Designing a minibinder for a CNVH-domain-containing protein

The target is a CNVH-domain-containing protein from leotiomyceta: MSFHESAEDIRVDDNHILRARLRNFDGDFVDAEFNLDEVLGNQEGQIHWDGVNFSQSVDNVEFHIEGGGSVPVLRCFCRTSDGQEFARDVNLAERIKNDNGSFVYRGMSELSLFPHNGCASESGSSSSTAHN

The starting binder is: MEKIYKMMVKEGSYAGGEFELIPPITESELEALIEEYRSNEDYEVEVHKLKNAIWVYVYDKGSDEPLPMLKPSFKEKEVNQ

The predicted pose of the binder on its target:
Amino acid sequence: MSFHESAEDIRVDDNHILRARLRNFDGDFVDAEFNLDEVLGNQEGQIHWDGVNFSQSVDNVEFHIEGGGSVPVLRCFCRTSDGQEFARDVNLAERIKNDNGSFVYRGMSELSLFPHNGCASESGSSSSTAHN
Amino acid sequence: MEKIYKMMVKEGSYAGGEFELIPPITESELEALIEEYRSNEDYEVEVHKLKNAIWVYVYDKGSDEPLPMLKPSFKEKEVNQ
């Protein structure tokens, strides 16, 4: 289920801070934020998950719910090292989830049988979701 | 002085993919293009203006697909003096 279905006031501030009020297990909406620079990178004008610091080389970041409310999309212009710019978009629901009122990144290590590893965060524990 | 925009367009897709580079367009041509989309009764058009860019979403009202039919993108080119 996409996080936007349990969220309100969703936006991206400063080109990299995803913000919303997320519904928790009690049914309350609480303020939440997530730094997309921890999980998105830009490689020569291509936005990719499992990278970092994408916002240092992009402009015009906008969040929009596309497809009649079905898809939470981020659009931007990404720069290459030689200064070209390319329009790109990313479906944030591919990896971003609402876990009890907090944004969480669903990286490769999310399904690990053993807690650990590096997931999208260099210091993260993969099994300790709500309080990581 | 009339603004010039870099134009890139993609057919509907939610995730990554290639935006096609189109020749630059003037502000007057951009306005005319948006009006052309809006004049089509089968289309729903959203225009989102940012600081120096414009995101456009064109939906086919008759489509069962919730995806935008087109996602035109416009980035203002710098004014050179």

Every structure and outcome here comes from computer prediction, and none from a laboratory measurement.

Round 1. What is the net effect on predicted binding of the swap S73D? A large loss. In the binder's fourth strand, S73 hydrogen-bonds to target R75. Aspartate might seem a natural partner for arginine, yet the variant cannot be placed reliably. A charge may be hard to accommodate so near target F77.

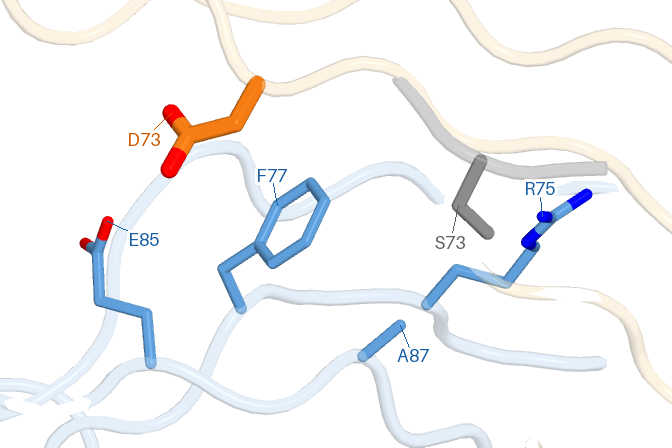
S73D overlaid on the earlier pose near target R75, F77 and E85, with the old side chain gray, the new one orange and target residues blue. Each close-up shows one of several predicted models, with close polar atoms joined by dashes; the discussion ignores those that don't recur across predictions.

Round 2. Does F74Y hurt or help predicted binding? It hurts, and the binder's position becomes uncertain. Binder F74, on the same strand, only grazes target F77, so the contacts do not explain the cost of an added hydroxyl.

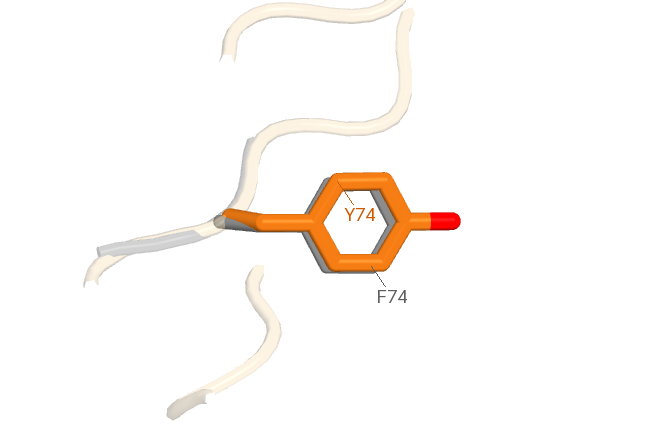
F74Y, with no target residue near enough to draw.

Round 3. What does A15L/F19K do to the modelled strength of the complex? It weakens it greatly, leaving no dependable pose. Both positions lie in binder loops, A15 against target N91 and F19 against target A87, R88 and D89. Trading a broad ring for a flexible, charged chain could spoil that packing, but either swap may be responsible.

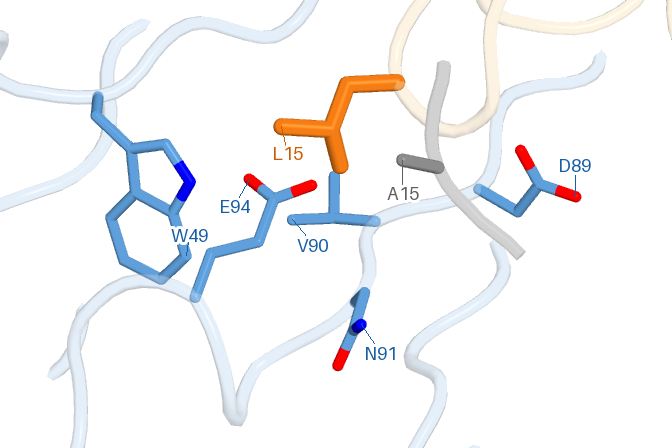
A15L overlaid on the earlier pose near target D89, V90 and N91.

Round 4. Does F19I strengthen the binder's predicted hold on the target? No, it weakens, and the pose is unsettled. Isoleucine keeps the position hydrophobic, but its branched shape probably cannot cover target A87, R88 and D89 as the flat ring does.

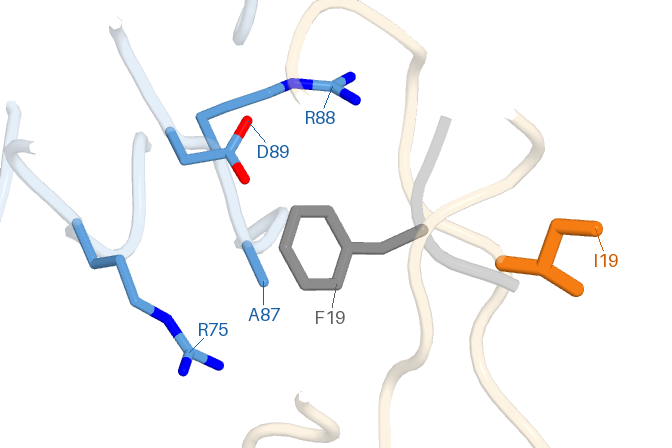
F19I overlaid on the earlier pose near target A87, R88 and D89.

Round 5. How does E18R change predicted binding overall? It brings a large loss, with no trustworthy placement. Binder loop residue E18 forms a salt bridge with target R88, and reversing its charge likely turns attraction into repulsion.

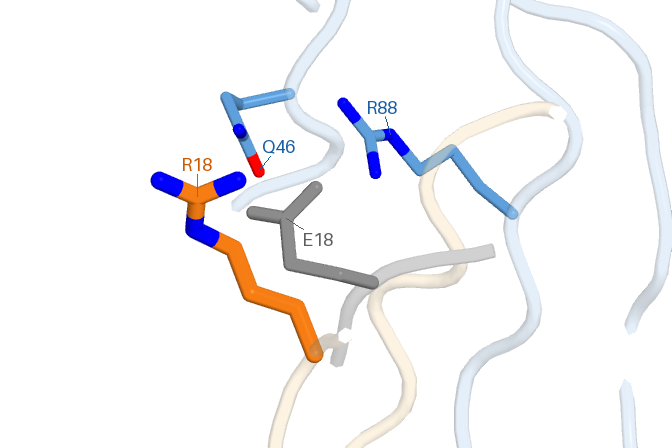
E18R with target Q46 and R88.

Round 6. Is K6E/Y59K expected to hurt or help binding? It hurts, and no clear pose emerges. In the binder's first strand, K6 hydrogen-bonds to the backbone of target E85, while Y59 in the third strand brushes target H64 through G67. Glutamate cannot donate that bond and may repel the target's acid, though the two swaps' effects cannot be separated.

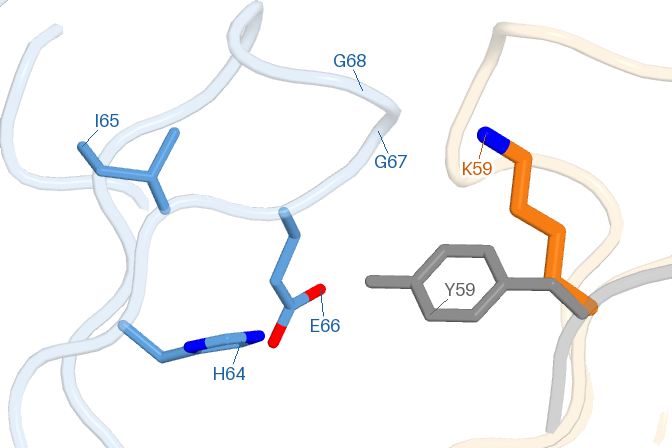
Y59K overlaid on the earlier pose near target H64, E66 and G67.

Round 7. What does Y57Q/F74E do to the complex's predicted strength? It weakens it sharply, leaving the docking in doubt. Binder Y57, in the third strand, hydrogen-bonds to target E62 and rests on target H64, E66 and R75. Glutamine offers much less packing surface, a plausible cause, but the new charge at binder position 74 could also contribute.

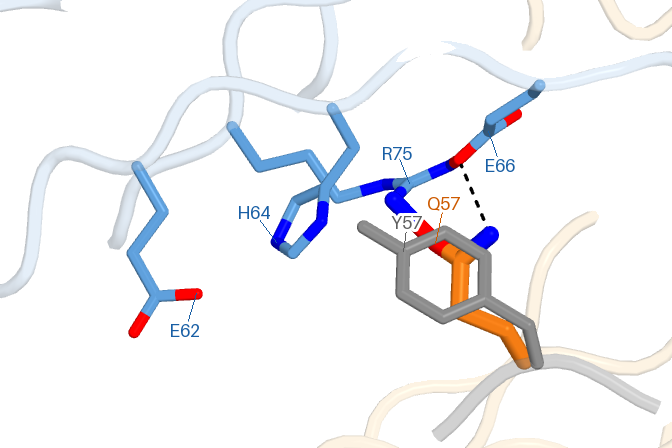
Y57Q with target E62, H64, E66 and R75.

Round 8. Does A53Q tighten predicted binding? No, binding gets much weaker and the variant has no reliable placement. Binder A53 sits in the third strand against target N60, where there may be too little room for a longer polar chain.

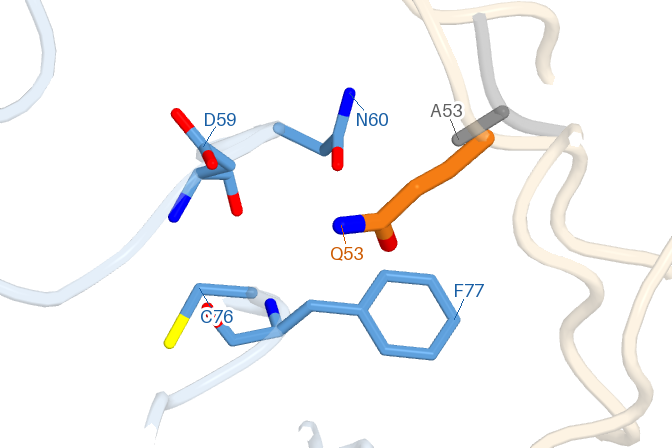
A53Q overlaid on the earlier pose near target D59, N60 and F77.

Round 9. What is the net predicted effect of G17Q/Y59T? A large loss in binding, with an uncertain pose. Binder G17 only skims target R88, and binder Y59 is similarly peripheral. Such light contacts explain little, although the loop may depend on glycine's backbone freedom.

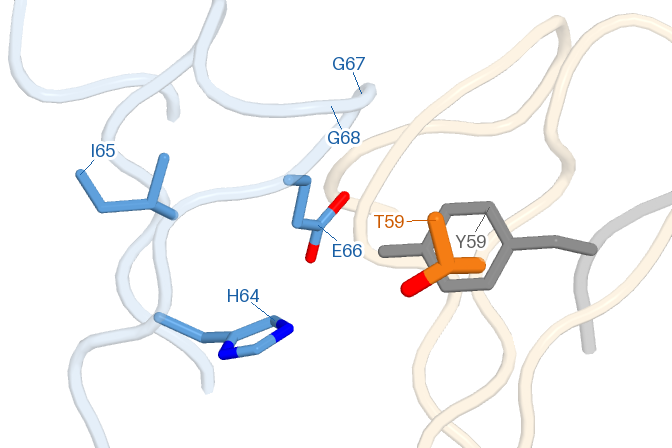
Y59T overlaid on the earlier pose near target H64, E66 and G67.

Round 10. Does M8Q/A15Y hurt or help modelled binding? It helps greatly and becomes the running best. In the binder's first strand, Q8 keeps methionine's packing on target F86 and A87, and its amide adds hydrogen bonds to the backbone of target E85 and A87. Binder Y15 reaches beyond alanine's partner, target N91, to lie on target E66, V71, V73 and D89 and hydrogen-bond to E66. Elsewhere, binder E46 and Y57 lose their hydrogen bonds to target H64 and E62, and binder K71 no longer crowds the like charge of target R75. Both swaps plausibly contribute.

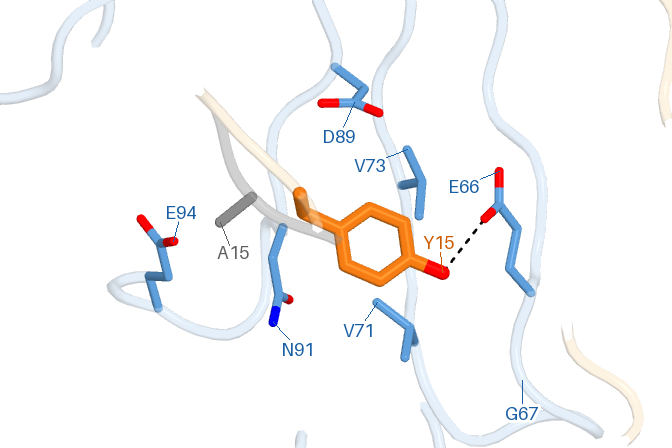
A15Y with target E66, V71, V73, D89 and N91.

Round 11. What does P72F do to the computed strength of the complex? It strengthens it, and the swap joins the running best. Neither side chain at this fourth-strand position touches the target steadily, and binder Y15 even loses its packing on target E66. The contacts do not explain the gain; perhaps the strand forms more readily without proline.

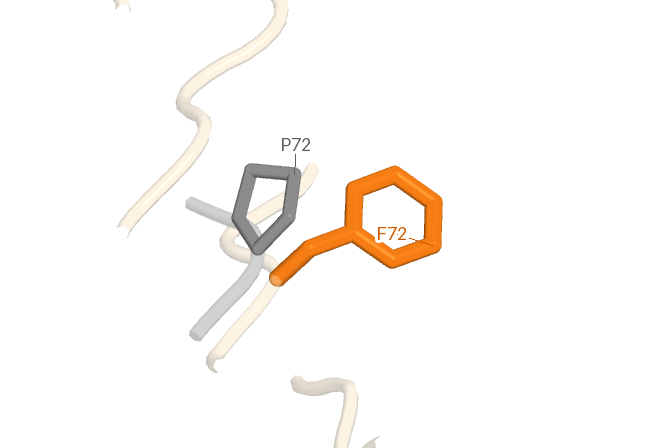
P72F, with no target residue within drawing range.

Round 12. Does Q8K strengthen the predicted hold? No, it becomes much weaker, with no convincing pose. The amide of binder Q8 can both donate and accept hydrogen bonds along the backbone of target E85 and A87. Lysine can only donate, and it brings a charge to a spot where the neutral methionine and glutamine both pack.

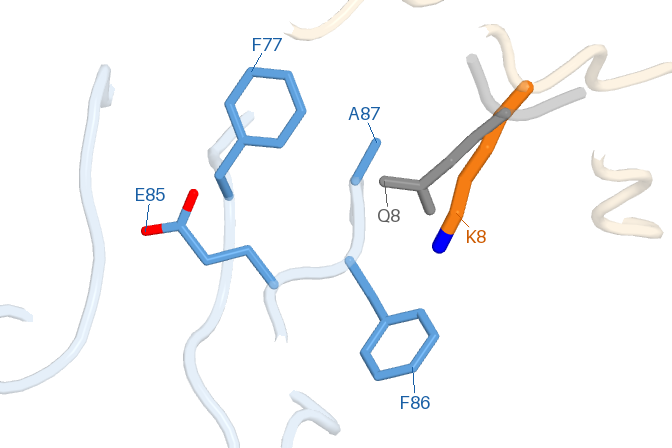
Q8K with target E85, F86 and A87.

Round 13. What net change in binding is predicted for F19L? A loss. Binder L19 touches target F86 instead of the ring's partners A87, R88 and D89. Nearby, binder G16 loses its backbone hydrogen bonding to target D89, and binder Y15 leaves target N91. Together with F19I, this suggests that the ring holds the loop in place.

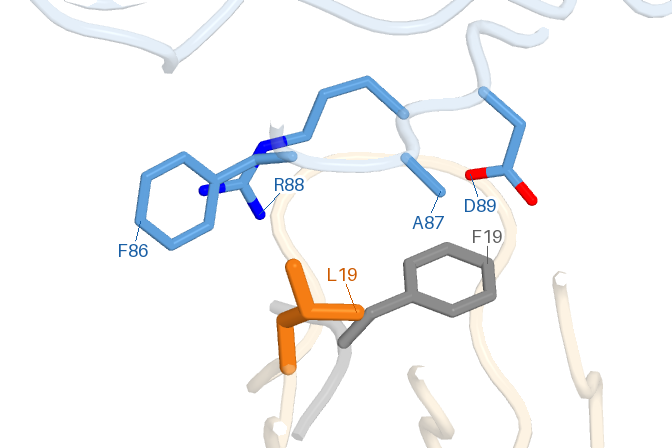
F19L with target F86, A87, R88 and D89.

Round 14. Is S73A predicted to hurt or help binding? It helps and is carried into the running best. By now binder S73 packs on target F77, without its original hydrogen bond, and alanine keeps that contact. Binder Y15 and L50 regain packing on target E66 and N60, respectively, while binder K71 loses its salt bridge to target E66. A small nonpolar group seems to suit this spot better than a hydroxyl or the earlier aspartate.

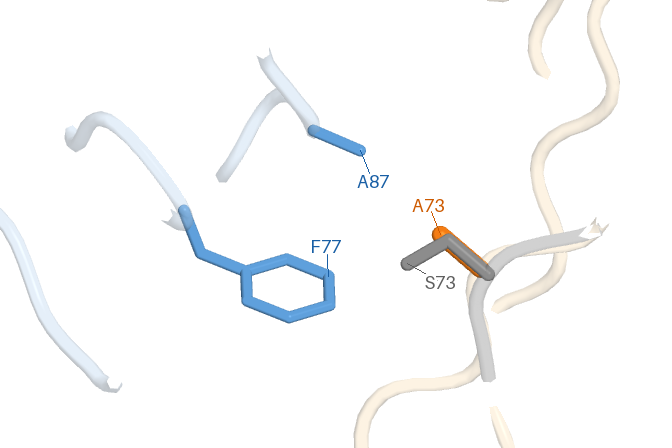
S73A with target F77 and A87.

Round 15. What does L21V/A73F do to the complex's modelled strength? It weakens it greatly. Binder loop position 21 still touches target F86. Binder F73 reaches target A87 as well as F77, but binder A53 loses its own contact with target F77. The bulky ring may crowd the site, though the shorter valine could share the blame.

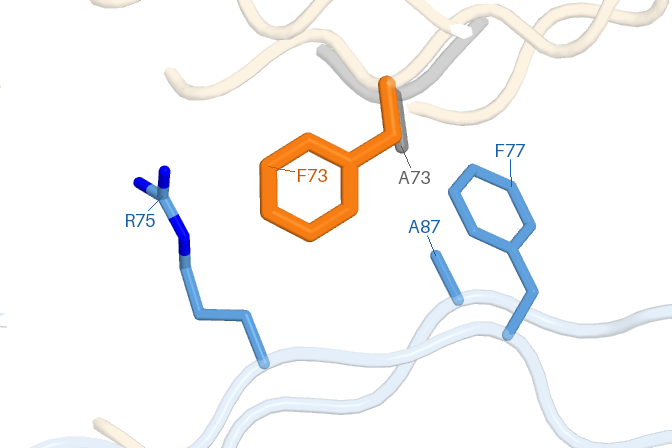
A73F with target R75, F77 and A87.

Round 16. Does M1L/Y15P strengthen predicted binding? No, it stays about level, and the running best is unchanged. Binder position 1 has no lasting target contact either way. Binder P15 gives up tyrosine's contacts with target E66 but packs on target V71, V73, D89, V90 and N91. Binder L67 and K71 pick up target E66, and binder H48 bonds to target R75, while binder L50 and W55 lose some packing. These shifts may offset one another, so tyrosine's hydrogen bond appears replaceable.

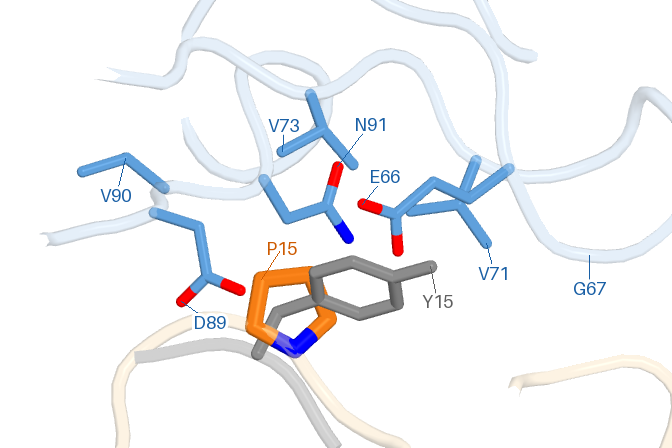
Y15P with target E66, V71, V73, V90 and N91.

The best design overall carries M8Q/A15Y/P72F/S73A and is predicted to bind far better than the start, with a confidently modelled interface: MEKIYKMQVKEGSYYGGEFELIPPITESELEALIEEYRSNEDYEVEVHKLKNAIWVYVYDKGSDEPLPMLKFAFKEKEVNQ

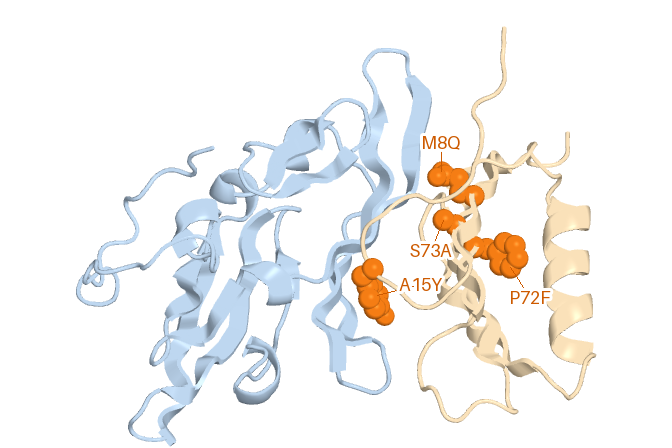
The final complex, with the target pale blue, the binder pale orange and side chains that differ from the start as orange spheres.

Along the target stretch from E85 to D89, the predictions favor a neutral amide at binder position 8 to bond with the backbone, an acid at 18 facing target R88, and an aromatic ring at 19. Binder G16 and K10 meet target D89 through a backbone hydrogen bond and a salt bridge. Binder position 15 appears to need a side chain that covers target V71 and V73, and designs with tyrosine or proline fare similarly.

Around target F77, the predictions favor alanine at binder positions 53 and 73, with phenylalanine preferred to proline at 72 for reasons the contacts leave open. Binder W55 and Y57 supply aromatic packing on target R75, while binder H48, L50, N52 and K75 engage target N60 and E62, though none of these is tested alone.

The predictions argue against lysine at binder position 8, a reversed charge at 18, branched aliphatic chains at 19, a long polar chain at 53, tyrosine at 74, and an acid or, less certainly, a bulky ring at 73.